# Shaping a minibinder against a Chromobacterium DUF7079 protein

The surface our binder covers belongs to a DUF7079 family protein from Chromobacterium. It is mostly helical, with exposed aromatic rings and isoleucines bordered by charged side chains and a stretch of loop. The binder, 65 residues long, lays two helices across it.

Target sequence: MENEDELKELCISLSDLFAASDIDYKQIAKKAAKYQISQVENTLFNLVGPILWRECYSTTPEVWGYSGDWLWSEIQNNLTEEKNSNAIKKAYFYIRSIFIKWTIRDEWNRLKDEIHACKSQASQGQ

Starting binder: SSEEKALEILLKMIEFLEQFPKRKAKLEAAAASGSSGDAESELRRRKREALAEFAELEDEFLEYN

The predicted pose of the binder on its target:
């Protein structure tokens, strides 16, 4: 983790993909555009998704108006749990990651398109 | 054993993941070709159902870990 503050801000930005509606893909893409797509993908599905996938689609959401500090704290707790887990639990984390990828595949594809547009715009004759 | 039960549940999760893309693709194809308003609402409802199904498997898994 080269710059913790930058990674935290990327996580907060990507968390908007788990909103039930009104995702501002261009706003997220502007923050994500300075990273490699594979890095954005890893951050989304291995750091943010595990925290938020249950809450964003719940009929009784328990985390209304969560803060970026709360999200970051939960990400750190989850990373610690993953490091201390056995092989069976590590397999479970991988399976959960795949499930999250399929549930928000459309949102991720839309974000990728916007990120590519941001990168292309930055490189055009400018 | 607890480990055997946890592995059993992981296999159920894998089976669920194998079926999920096909279910989603069918709903997306229907949305693209038909009444878009109703199809969009149905897709969101099906996503919530899939999330609930997987969450139940996850809860069961965590009982044994």
């Amino acid at each position: 983790m080269e710059n913790e503050d930058e990674l935290k801000e990327l996580c907060i930005s990507l968390s908007d993909l788990f909103a039930a509606s009104d995702i501002d893909y261009k706003q997220i893409a502007k923050k994500a555009a300075k990273y490699q797509i594979s890095q954005v993908e890893n951050t989304l599905f291995n750091l943010v998704g595990p925290i938020l996938w249950r809450e964003c689609y719940s009929t009784t959401p328990e985390v209304w108006g969560y803060s970026g500090d709360w999200l970051w704290s939960e990400i750190q707790n989850n990373l610690t749990e993953e490091k201390n887990s056995n092989a069976i639990k590590k397999a479970y984390f991988y399976i959960r990651s795949i499930f999250i990828k399929w549930t928000i595949r459309d949102e991720w594809n839309r974000l990728k398109d916007e990120i590519h547009a941001c990168k292309s715009q930055a490189s055009q004759g400018q | 054993s607890s480990e055997e039960k946890a592995l059993e549940i992981l296999l159920k999760m894998i089976e669920f993941l194998e079926q999920f893309p096909k279910r989603k693709a069918k709903l997306e194809a229907a949305a693209a070709s038909g009444s878009s308003g109703d199809a969009e609402s149905e897709l969101r409802r099906r996503k919530r159902e899939a999330l609930a199904e997987f969450a139940e498997l996850e809860d069961e898994f965590l009982e044994y870990n």

All structures and binding effects here are computed estimates that only experiments could confirm. Each design makes one substitution in the current lead, the best binder so far.

## Around the target's Tyr92, Ile95 and Phe99

What does Glu58Ile do to predicted affinity for the target? It lowers it. Glu58, on the binder's second helix, forms a salt bridge with the target's Arg54 and a hydrogen bond with its Tyr92. Isoleucine still rests against target Trp53 and Tyr92 but can make neither polar interaction, and the backbone hydrogen bond from binder Ala55 to target Arg54 goes too. Nonpolar contact alone seems insufficient here, so we keep glutamate.

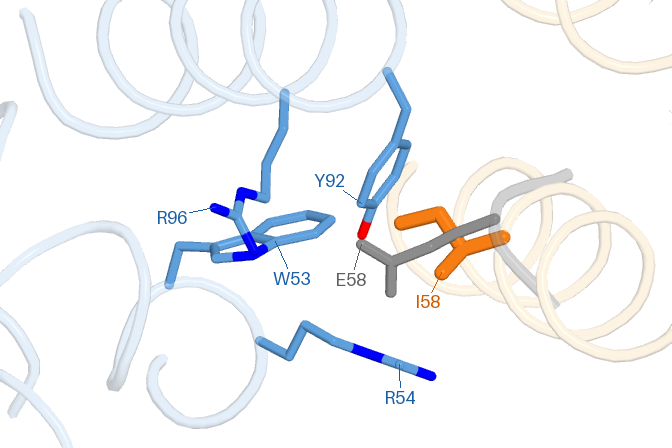
Glu58Ile, with the old side chain in gray, the new one in orange, and the target's Trp53, Arg54, Tyr92 and Arg96 in blue. These views use one predicted model apiece and draw its polar contacts as dashes; a bond that most other predictions lack is treated as absent in the text.

After Phe16Trp, does predicted binding go down? No, it stays about level. Either ring at this first-helix position leans on the target's Phe99. The larger one finds no additional partner, which may be why it brings no clear benefit. Phe16 stays.

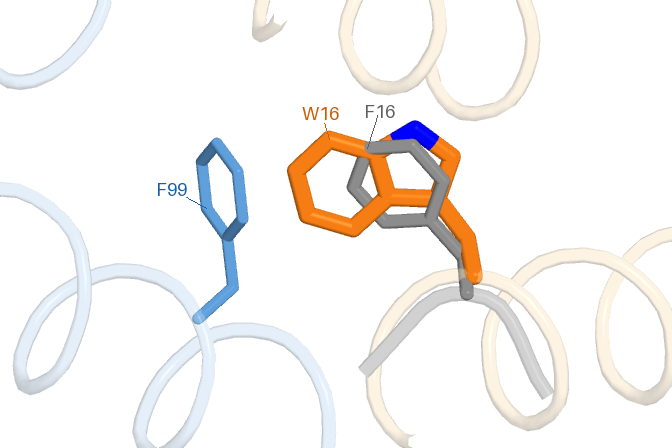
Phe16Trp beside the target's Phe99.

Which direction does modelled binding move with Leu17Pro? Downward. From the first helix, leucine reaches the target's Ile95, Ile98 and Phe99, while proline reaches only Ile98. Binder Glu3 also loses touch with target Ile88. Proline lacks the backbone NH that a helix uses for hydrogen bonding, so distortion may compound the lost hydrophobic contact. We keep leucine.

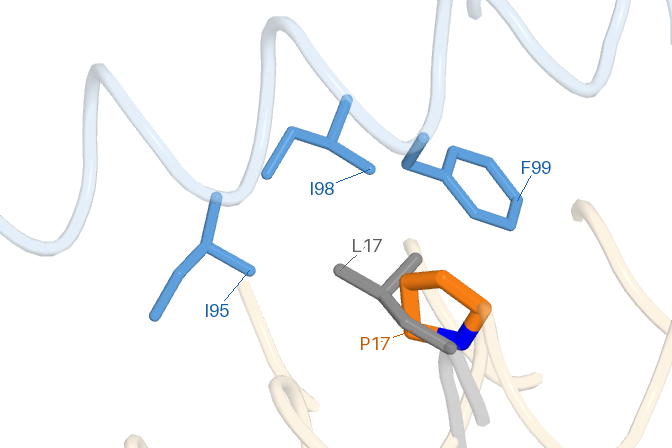
Leu17Pro with the target's Ile95, Ile98 and Phe99.

Would you call Leu10Tyr a gain or a loss? A large loss, by prediction. Leu10, on the first helix, nestles against the target's Tyr92 and Ile95. With tyrosine, the binder cannot be placed reliably, so there are no new contacts to interpret. Perhaps the long, rigid ring does not fit where leucine does. The starting design remains the current lead.

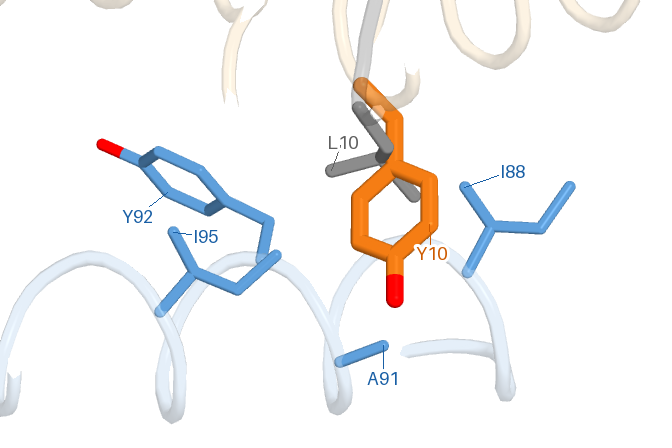
Leu10Tyr with the target's Ile88, Ala91, Tyr92 and Ile95.

## From the target's Ile88 to its Thr103

Tell me, what does Asn65Met do to computed affinity? It raises it. Asparagine, in the loop at the binder's C-terminus, only grazes the target's Asn86, Ile88 and Lys89. Methionine settles against that isoleucine, and its flexible, nonpolar chain plausibly covers hydrophobic surface that a short amide cannot. This design becomes the current lead.

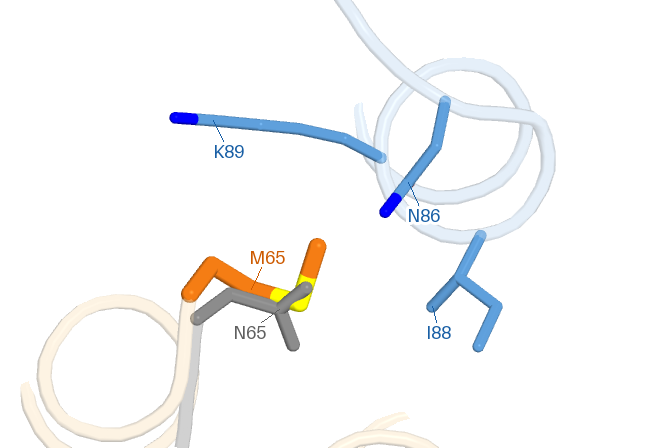
Asn65Met near the target's Asn86, Ile88 and Lys89.

Once we make Phe20Tyr, is binding expected to fall? No, it rises instead. Phenylalanine on the first helix meets the target's Trp102. Tyrosine keeps that contact, adds target Phe99 and Thr103, and hydrogen-bonds to the threonine. The hydroxyl probably helps by finding a polar partner at the edge of an aromatic patch. Tyr20 joins Met65 in the current lead.

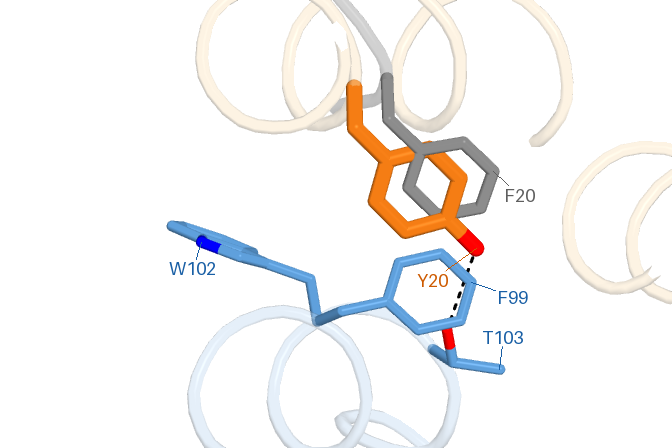
Phe20Tyr with the target's Phe99, Trp102 and Thr103.

Which way does Leu7Pro send predicted binding? Down. Leucine, early in the first helix, lies against the target's Ile88. Proline hardly reaches it, and binder Glu3 loses it as well. A new contact between binder Leu62 and target Tyr92 is apparently too little to offset a shorter side chain and a possibly disturbed helix. Leu7 stays.

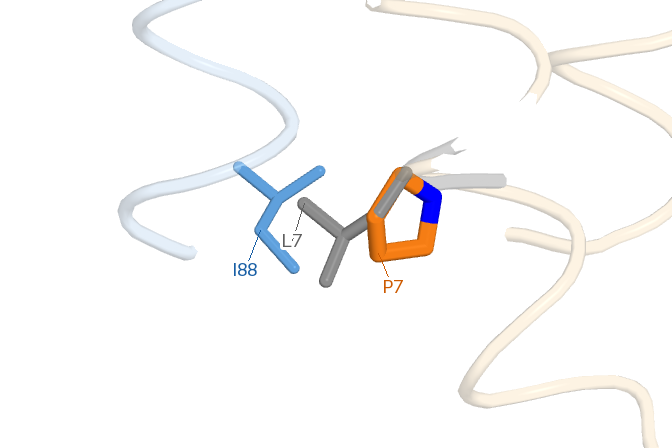
Leu7Pro beside the target's Ile88.

Is Ala50Glu a gain or a loss, in your view? Seemingly a loss, as modelled. Both side chains at this second-helix position merely brush the target's Phe99, and binder Phe61 even gains contact with target Lys89. The contacts do not explain this result. We keep alanine.

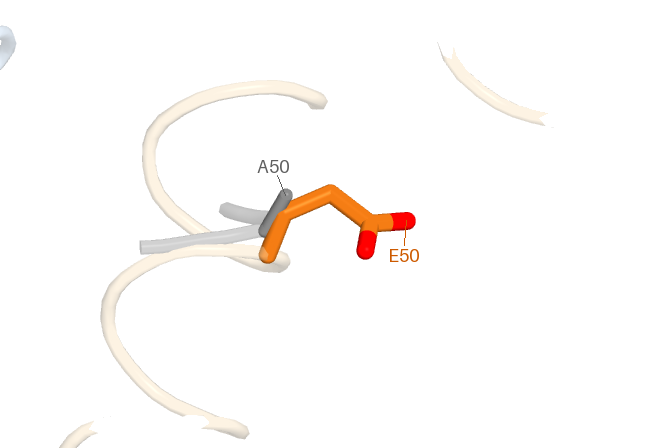
Ala50Glu on the binder, with no target residue near enough to be drawn.

## The target's Tyr57 loop and the patch around Ile98

What does Leu51Gln do to expected affinity? It reduces it. In the current lead, this second-helix leucine sits among the target's Trp53, Arg54, Cys56, Tyr57 and Phe99. Glutamine hydrogen-bonds to the target backbone at Trp53 and Cys56 but fits snugly only against Trp53. A polar group must shed water to enter an interface, and the new bonds probably fail to repay both that cost and the lost packing. Leucine stays.

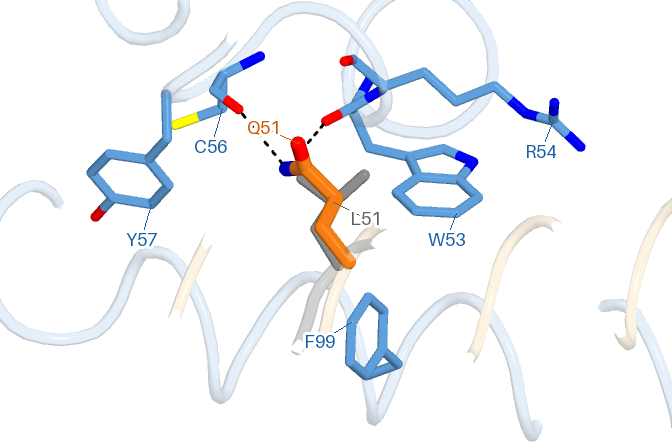
Leu51Gln among the target's Trp53, Arg54, Cys56, Tyr57 and Phe99.

Does computed binding drop after Pro21Met? No, it holds roughly steady. Both residues touch the target's Trp102 from the first helix. Nearby, binder Glu28 gains a salt bridge to target Arg105, while binder Lys24 loses its bridge to target Asp106, changes that may cancel. Removing a helical proline is evidently no automatic improvement, and Pro21 remains.

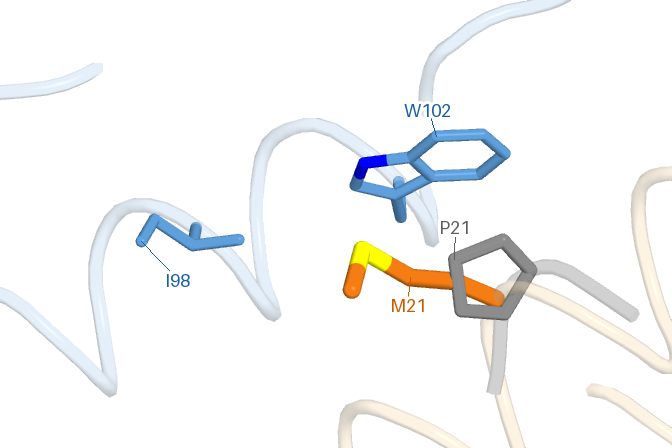
Pro21Met with the target's Ile98 and Trp102.

Where does predicted binding go with Arg48Leu? Downward. Both side chains lie against the target's Tyr57 from the second helix, and binder Lys47 actually gains contact with target Thr103, including a hydrogen bond to its backbone. These contacts offer no clear reason for the decline. We retain arginine.

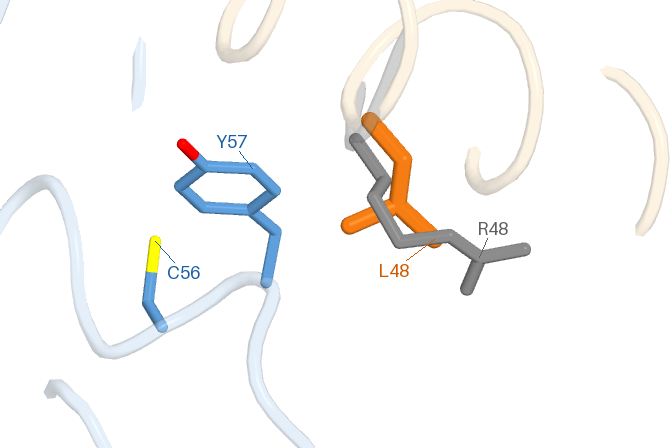
Arg48Leu beside the target's Cys56 and Tyr57.

How would you judge Leu17Arg, gain or loss? A large predicted loss. Like proline at this first-helix site, arginine keeps the target's Ile98 but gives up Ile95 and Phe99. This time binder Leu10 and Phe54 also come away from target Ile95, though new contacts appear with target Thr59 and Tyr92. A charge in the hydrophobic center likely disrupts its neighbors' packing as well as its own. Leu17 stays.

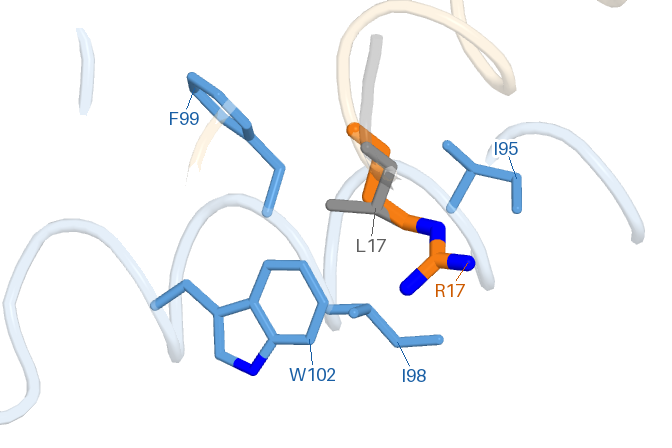
Leu17Arg with the target's Ile95, Ile98, Phe99 and Trp102.

## The polar edges at the target's Arg54 and Thr103

Can you tell me what Glu58Arg does to modelled affinity? It lowers it. In the current lead, this second-helix glutamate forms salt bridges with the target's Arg54 and Arg96 and a hydrogen bond with its Tyr92. Arginine keeps the neighboring aromatic contacts but loses those bonds and brings a positive charge near target Arg54. Taken with the isoleucine design, this suggests that the site favors a carboxylate, which we keep.

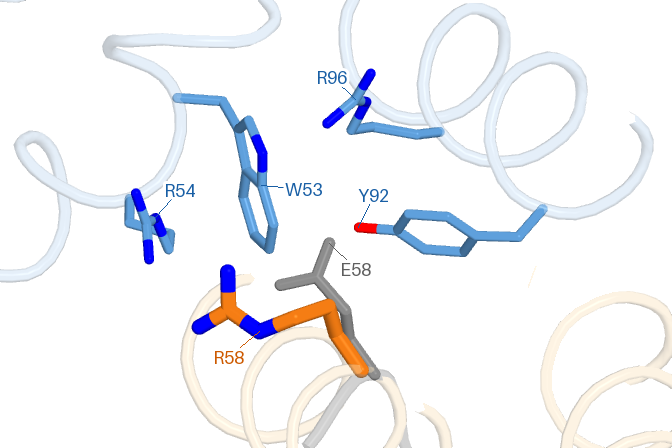
Glu58Arg with the target's Trp53, Arg54, Tyr92 and Arg96.

After Ala55Thr, does predicted binding go down? Yes, it does. Alanine on the second helix tucks against the target's Trp53 while its backbone hydrogen-bonds to target Arg54. Threonine touches that arginine but loses both original interactions, and binder Glu58 loses its bridge to target Arg96. A branched side chain may prevent the close approach that alanine allows. Ala55 stays.

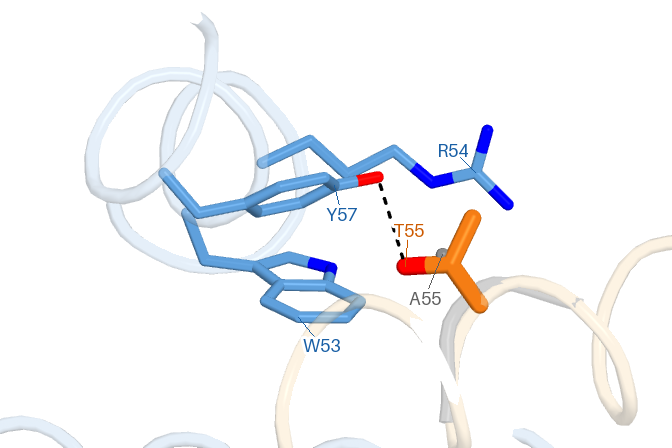
Ala55Thr near the target's Trp53, Arg54 and Tyr57.

In which direction does Tyr20Met move computed binding? Downward. Methionine still reaches the target's Phe99 and Trp102 from the first helix, but neither touches nor hydrogen-bonds to its Thr103. Phenylalanine also lacks those interactions, which strengthens the inference that tyrosine's advantage lies in reaching the threonine. We keep Tyr20.

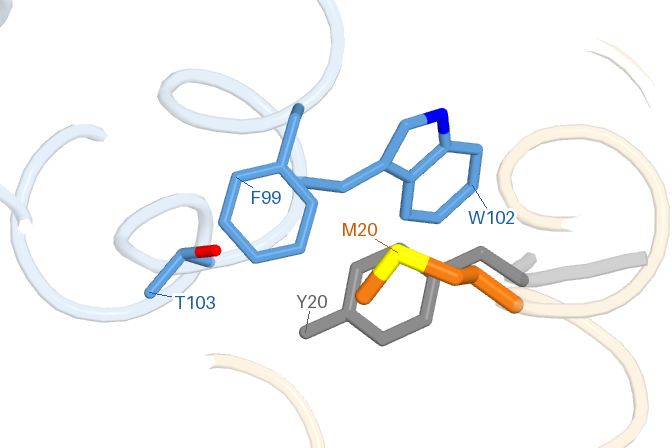
Tyr20Met with the target's Phe99, Trp102 and Thr103.

Would you expect a gain or a loss from Asp59Gln? The prediction is a loss. Aspartate on the second helix forms a salt bridge with the target's Arg54, whereas neutral glutamine finds no lasting partner. Binder Ala55 also loses its backbone bond to that arginine, and binder Glu58 its bridge to target Arg96. The charge seems to help organize a wider polar network, and Asp59 stays.

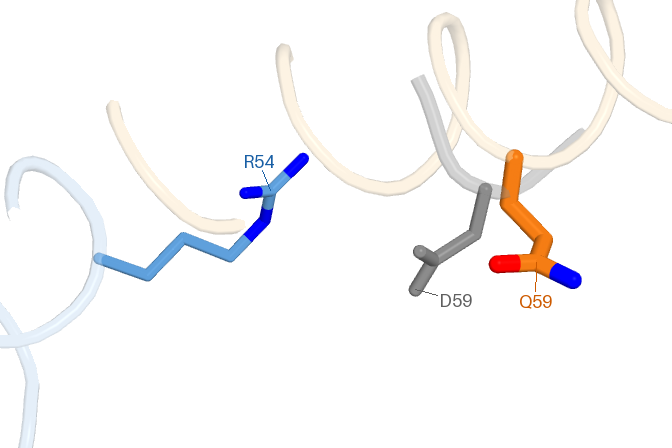
Asp59Gln beside the target's Arg54.

What does Lys24Arg do to predicted affinity? It raises it. Lysine on the first helix contacts the target's Trp102 and Thr103 and forms a salt bridge with its Asp106. Arginine stays against Thr103 and hydrogen-bonds to the target backbone at both Trp102 and Thr103. Its broad guanidinium group suits neighboring carbonyls, and these bonds plausibly outweigh the loss of the salt bridge, the packing against Trp102, and binder Leu51's contact with target Tyr57. This design becomes the current lead.

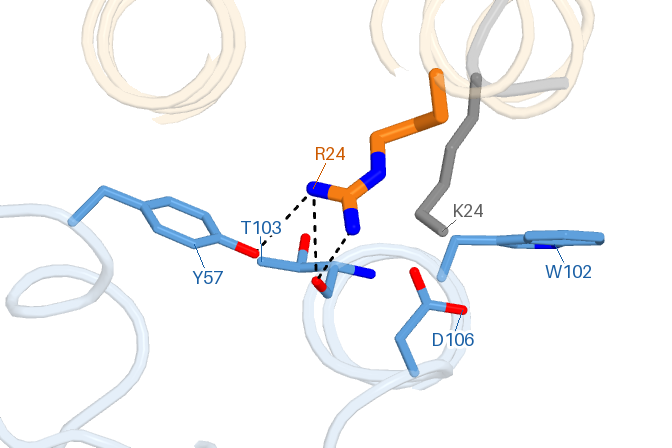
Lys24Arg with the target's Tyr57, Trp102, Thr103 and Asp106.

## The whole interface

The best design combines Phe20Tyr, Lys24Arg and Asn65Met. It is predicted to bind far better than the starting binder, and its interface is modelled with confidence.

Final binder: SSEEKALEILLKMIEFLEQYPKRRAKLEAAAASGSSGDAESELRRRKREALAEFAELEDEFLEYM

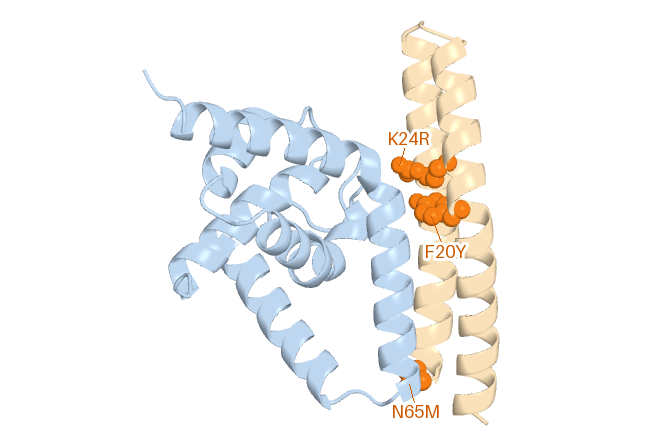
The whole final complex, with the target in pale blue, the binder in pale orange, and the substituted binder side chains Tyr20, Arg24 and Met65 as orange spheres.

So what does this target want? The predictions favor a hydrophobic center, with binder leucines at 7, 10 and 17 along the target helix from Ile88 to Phe99, and another at 51 against target Trp53. Binder Phe54 and Phe61 also cover this surface, although no substitution tests them.

Around that center, they favor acidic side chains at binder positions 58 and 59 facing target Arg54, with a small alanine at 55. Near target Thr103, they prefer a hydrogen-bonding tyrosine at binder position 20 and an arginine at 24 that reaches the backbone. At the other end, methionine at 65 suits target Ile88. Binder Arg48 and Ala50 are preferred to the alternatives tried, for unclear reasons, while positions 16 and 21 tolerate tryptophan and methionine respectively.

The predictions argue against proline at binder positions 7 and 17, a bulky tyrosine at 10, charge at 17, a polar amide at 51, threonine at 55, and removing the negative charge from 58 or 59.